# Side-chain substitutions in a minibinder against indolepyruvate oxidoreductase

The target is indolepyruvate oxidoreductase from Ignisphaera.

Target sequence: MKIEIAVCGVGGQGVVTMSAVIGEICVRRGLNVVAAETHGMAQRMGSVEVFVRIGDVEAPLISPASADYVVALEMVEALRGVRYLKRCGWILVSNIYIPPPGSDRVPSRRQVIELLSKLPIKMIVIDVEEIINRLEDPRVVNMAMLGALLSFKDISKILPIDVAEDVVQGMLGSVNREALAMGYRQALEKMNNGNGIYVSNVCTYSTAPSSNQG

Starting minibinder sequence: DVDEKVKNLLEYLDSVDHENISLEKYEEVLDGFFVLHRPEDVDVTAYYRGSGKPVKIEKFRQPYRR

All structures and effects on binding described here are computed, not measured.

## 1. What does His18Tyr do in the loop after the first helix?

His18Tyr is computed to be strongly favorable, and this candidate becomes the running best. The histidine hydrogen-bonds with target Arg87 and Lys118, whereas tyrosine rests against target Pro120 and Val202, a nonpolar patch that probably suits the larger ring. The binder also repositions: its Leu23 loses contacts, while its Tyr26 reaches target Ala65 and the Leu85 backbone.

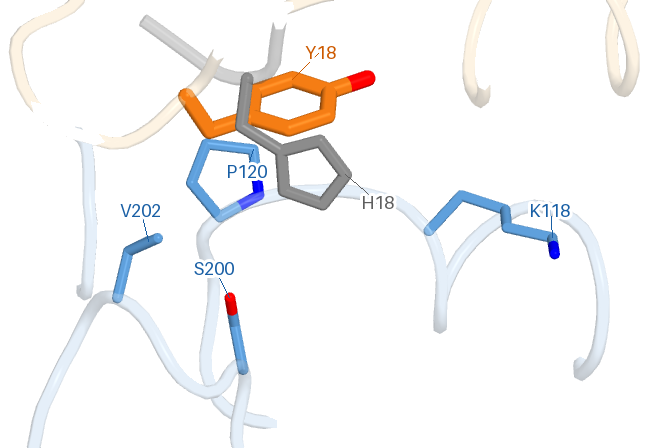
His18Tyr, with the old side chain in gray, the new one in orange, and target Lys118, Pro120 and Val202 in blue. Each close-up shows one of several predicted models, with close polar atoms joined by dashes; the discussion ignores those that don't recur across predictions.

## 2. How does the first helix respond to Val6Lys?

Predicted affinity is much lower. Valine sits against target Pro107, Gln111 and Leu115, and with lysine the binder cannot be placed reliably. Burying a long, charged side chain in this largely nonpolar spot is likely costly.

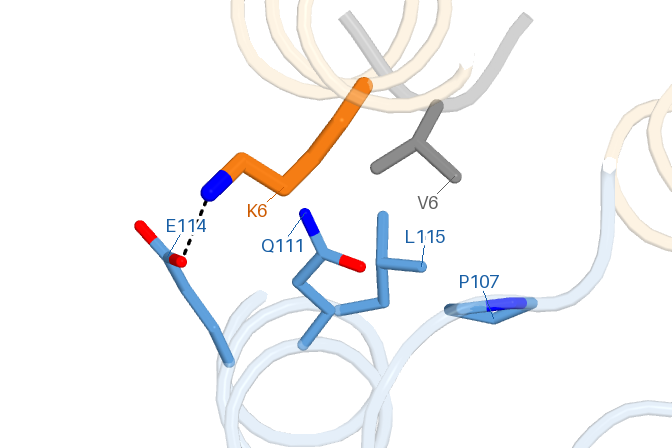
Val6Lys beside target Pro107, Gln111, Glu114 and Leu115.

## 3. What happens with Tyr18Asp?

The modelled interface deteriorates sharply, so Tyr18 stays. Aspartate still touches target Val202 and forms a backbone hydrogen bond to target Arg87, but gives up Pro120. Binder Tyr26 also loses its hold on target Ala65, Leu85 and Arg87. Like histidine, aspartate seems to cover the nonpolar patch less well than tyrosine.

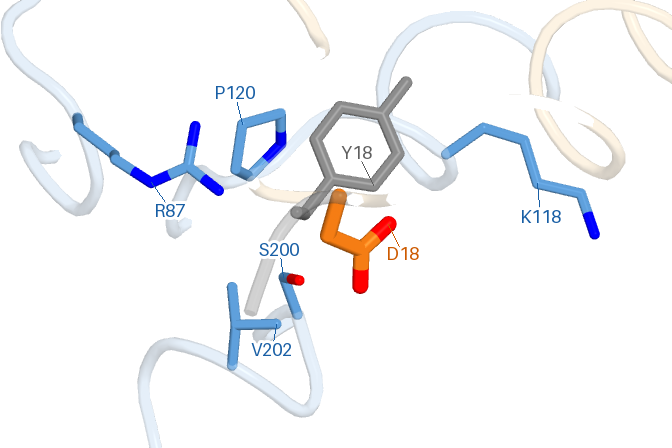
Tyr18Asp near target Arg87, Pro120 and Val202.

## 4. Does His37Thr matter in the loop after the second helix?

Predicted affinity is about the same, and the running best keeps histidine. Threonine loses the hydrogen bond to target Arg80 but stays against that residue and also touches target Leu79. That particular bond appears dispensable.

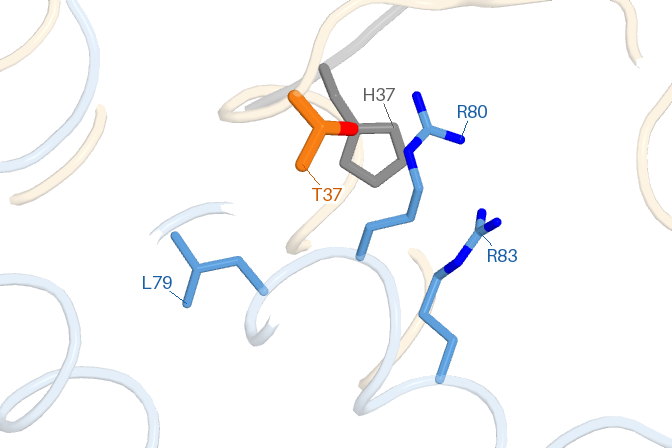
His37Thr with target Leu79, Arg80 and Arg83.

## 5. What do Val44Gln and Tyr64Trp do together?

The pair is computed to be roughly neutral and is not carried forward. Val44, in the binder's first strand, touches target Thr38, while Tyr64, near the binder's end, hydrogen-bonds to target Arg83. Neither replacement keeps a consistent contact, suggesting that these interactions contribute little, although the individual effects are not separated.

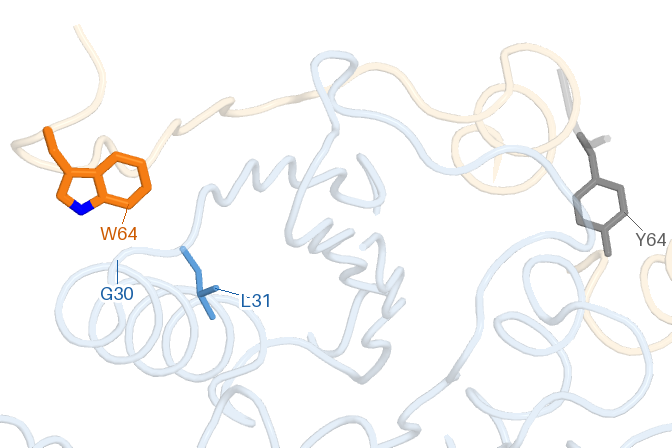
Tyr64Trp near target Gly30 and Leu31, with the old binder overlaid on the new pose.

## 6. How does Leu30Tyr affect the second helix?

This substitution is expected to reduce affinity greatly. Leucine nestles among target Ala65, Val82, Arg83 and Leu119, whereas the tyrosine candidate has no dependable binding arrangement. The site may be too tight for a rigid ring with a polar tip.

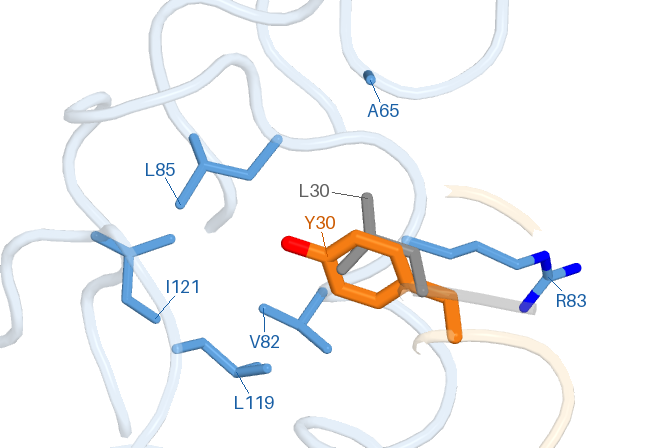
Leu30Tyr among target Ala65, Val82, Arg83 and Leu119.

## 7. What does Arg65His change in the binder's tail?

The modelled interface is essentially as good as before, and the running best stands. Arginine touches target Pro64, while histidine finds no lasting partner, so this contact is probably peripheral.

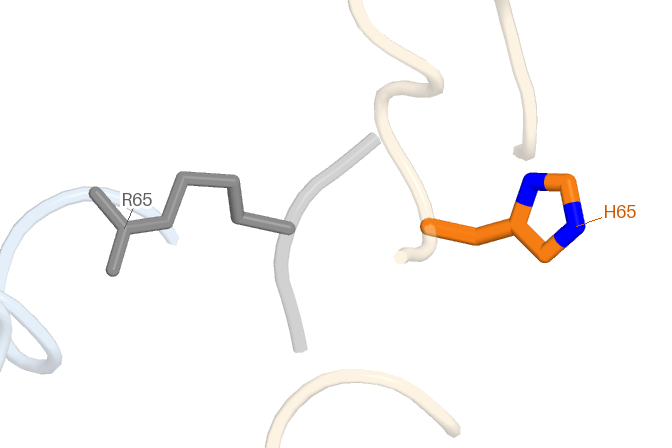
Arg65His with the old binder overlaid on the new pose and no target residue near enough to draw.

## 8. What is the effect of Val2Ala at the start of the first helix?

Val2Ala is computed to be strongly unfavorable. Valine spans target Arg105, Val106 and Pro107, but alanine no longer reaches Pro107, and binder Leu36 loses that proline too. Valine's branches may help close a small hydrophobic cluster around it.

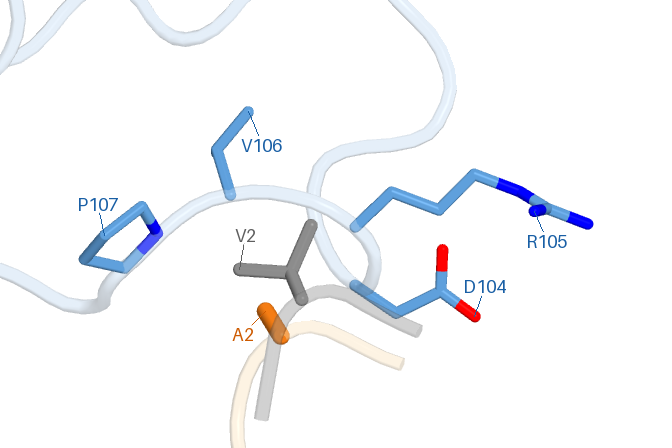
Val2Ala alongside target Arg105, Val106 and Pro107.

## 9. How does Glu40Asp fare in the loop before the first strand?

Predicted affinity is higher, and Asp40 joins Tyr18 in the running best. Glutamate merely touches target Gly40. Aspartate keeps that contact, adds target Gly46 and hydrogen-bonds to the backbone of target Met41 and Ser47, so the shorter side chain plausibly positions the same charge better. As the binder adjusts, its Arg38 also gains a salt bridge to target Glu74.

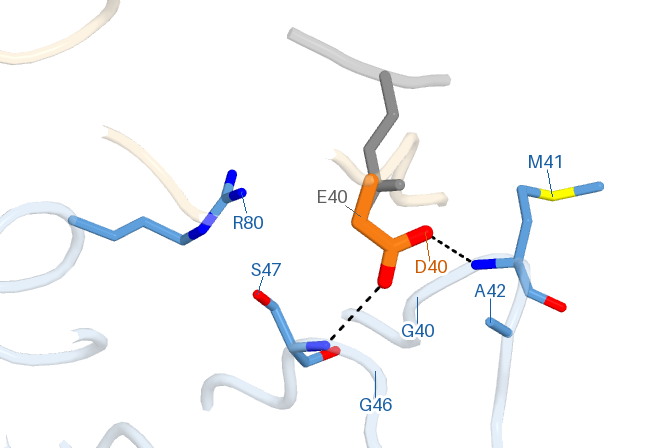
Glu40Asp near target Gly40, Met41, Gly46 and Ser47, with the old binder overlaid on the new pose.

## 10. What follows from Leu36Arg at the end of the second helix?

The modelled interface deteriorates greatly. Leucine lies against target Pro107 and Leu115. With arginine the binder docks differently, and the new side chain forms salt bridges with target Glu74 and Glu77 and a hydrogen bond to the target's Ile98 backbone. These polar interactions apparently cannot make up for the original hydrophobic fit.

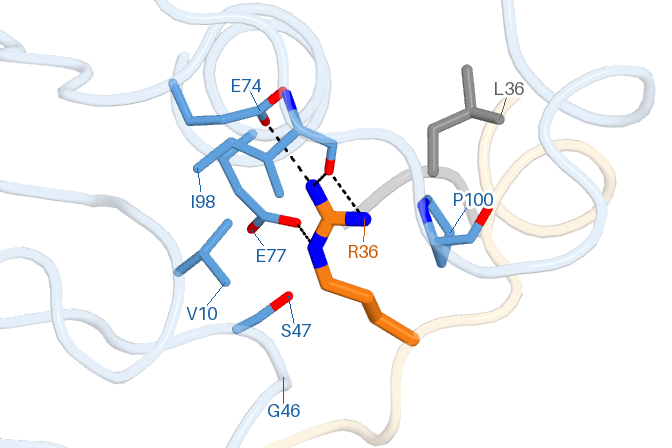
Leu36Arg near target Glu74, Glu77, Ile98 and Pro100, with the old binder overlaid on the new pose.

## 11. How does Leu30Arg compare with the running best?

Its predicted affinity is far lower. Leucine's contacts with target Ala65, Val82, Arg83 and Leu119 give way to a complex too uncertain to interpret. Arginine and tyrosine are both larger and more polar than leucine, which suggests that this site prefers a compact hydrocarbon.

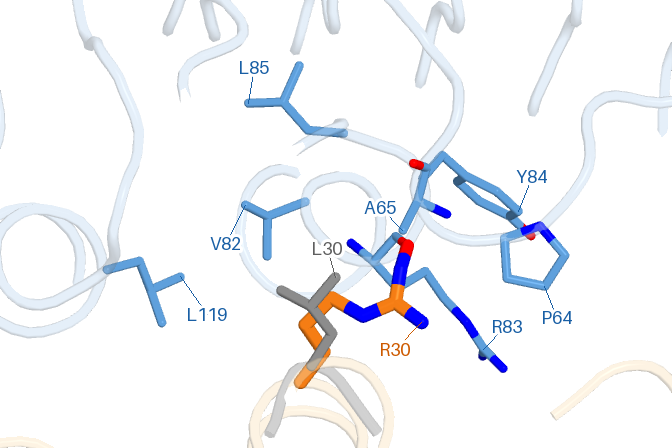
Leu30Arg surrounded by target Ala65, Val82, Arg83 and Leu119.

## 12. What about Leu36Ala?

Leu36Ala is expected to reduce affinity substantially. Alanine loses target Pro107 and Leu115 and makes only a backbone hydrogen bond to target Arg80 as the binder moves. Taken with the arginine candidate, this points to a need for nonpolar bulk at position 36.

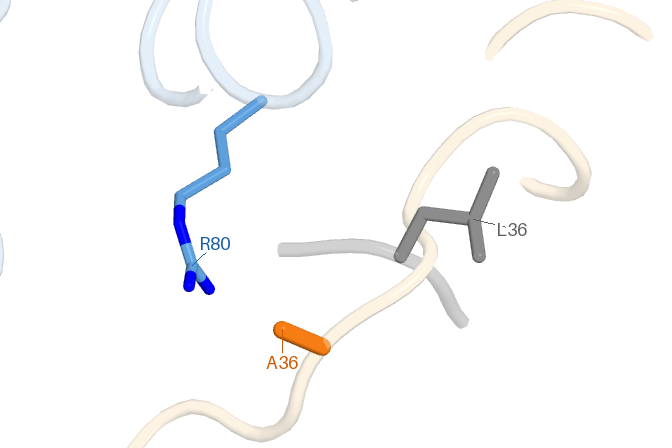
Leu36Ala beside target Arg80, with the old binder overlaid on the new pose.

## 13. What difference does His37Phe make?

The substitution is computed to be highly unfavorable. In the running best, histidine leans on target Arg80 and hydrogen-bonds to the target's Leu79 backbone. Phenylalanine instead touches Leu79 and Pro107, and the displaced binder loses the salt bridge from its Arg38 to target Glu74. Since threonine is tolerated in an earlier background, a modestly sized polar side chain may matter more than a ring.

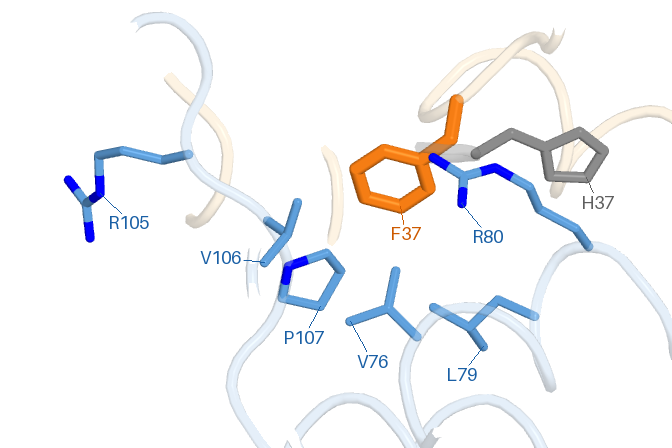
His37Phe with target Leu79, Arg80 and Pro107.

## 14. What do Gly50Lys and Ser51Pro do just after the first strand?

The modelled interface improves, and both substitutions enter the running best. Neither original residue has a persistent target contact. Proline now settles against target Gly30, Leu31 and Asn32, while lysine only grazes Asn32. Proline may also stiffen the loop, but the binder moves and neither substitution is tested alone, so the credit belongs to the pair.

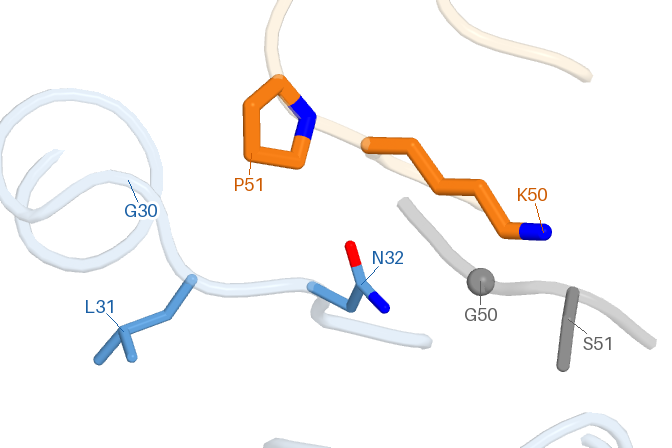
Gly50Lys and Ser51Pro near target Gly30, Leu31 and Asn32, with the old binder overlaid on the new pose.

## 15. How does Ala46Phe play out in the first strand?

Predicted affinity is lower, so alanine stays. Phenylalanine keeps alanine's contact with target Pro60 and adds target Ala36. Elsewhere, binder Asp40 and Val44 no longer rest against target Met41 and Leu61, respectively, while binder Arg38 gains salt bridges. These mixed changes do not clearly explain the result.

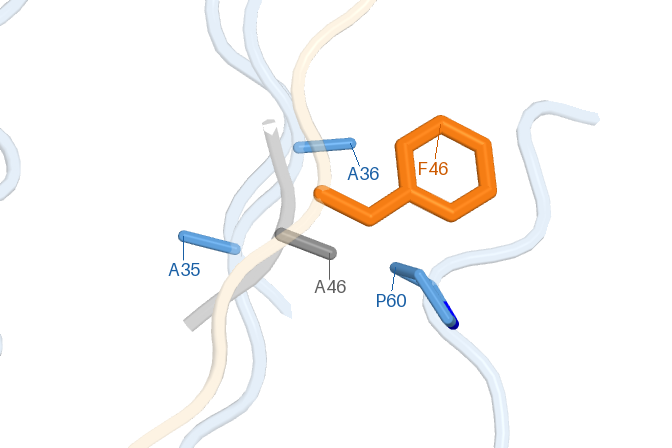
Ala46Phe next to target Ala35, Ala36 and Pro60.

## 16. What does Val42Tyr do at the start of that strand?

It is expected to leave affinity about unchanged and is not kept. Valine touches target Thr38 and His39, whereas tyrosine touches only Thr38. The extra bulk seems to be accommodated without benefit.

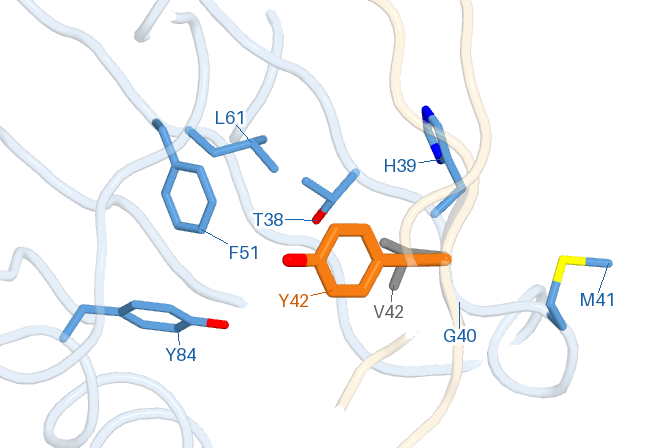
Val42Tyr near target Thr38, His39 and Met41.

## What does this target want from a binder?

The best design overall is candidate 14, which carries His18Tyr, Glu40Asp, Gly50Lys and Ser51Pro. Its interface is modelled with confidence, and its predicted affinity is much higher than that of the starting design.

Final sequence: DVDEKVKNLLEYLDSVDYENISLEKYEEVLDGFFVLHRPDDVDVTAYYRKPGKPVKIEKFRQPYRR

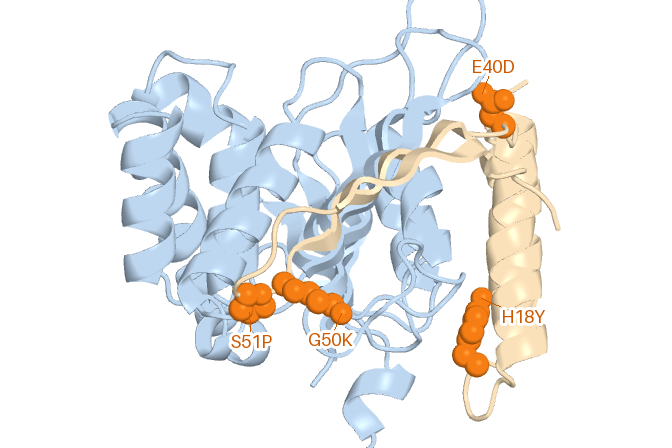
The final complex, with the target in pale blue, the binder in pale orange and side chains that differ from the start as orange spheres.

The predictions favor well-fitted aliphatic side chains on the binder's helices: Val2, Val6 and Leu36 around target Pro107, and Leu30 between target Ala65, Arg83 and Leu119. In the binder's loops, they favor aromatic Tyr18 against target Pro120 and Val202, a polar residue such as histidine at position 37 beside target Arg80, and the short Asp40 against the target backbone around Met41.

The binder's first strand pairs with the target backbone from Val33 to His39, and the Lys50 and Pro51 pair is favored just beyond it. Binder positions 42, 44, 64 and 65 appear tolerant of the substitutions tried.

The predictions argue against charge at binder positions 6, 18, 30 and 36, large aromatic rings at 30, 37 and 46, and trimming 2 or 36 to alanine. Across these candidates, they favor preserving the hydrophobic fit over adding salt bridges.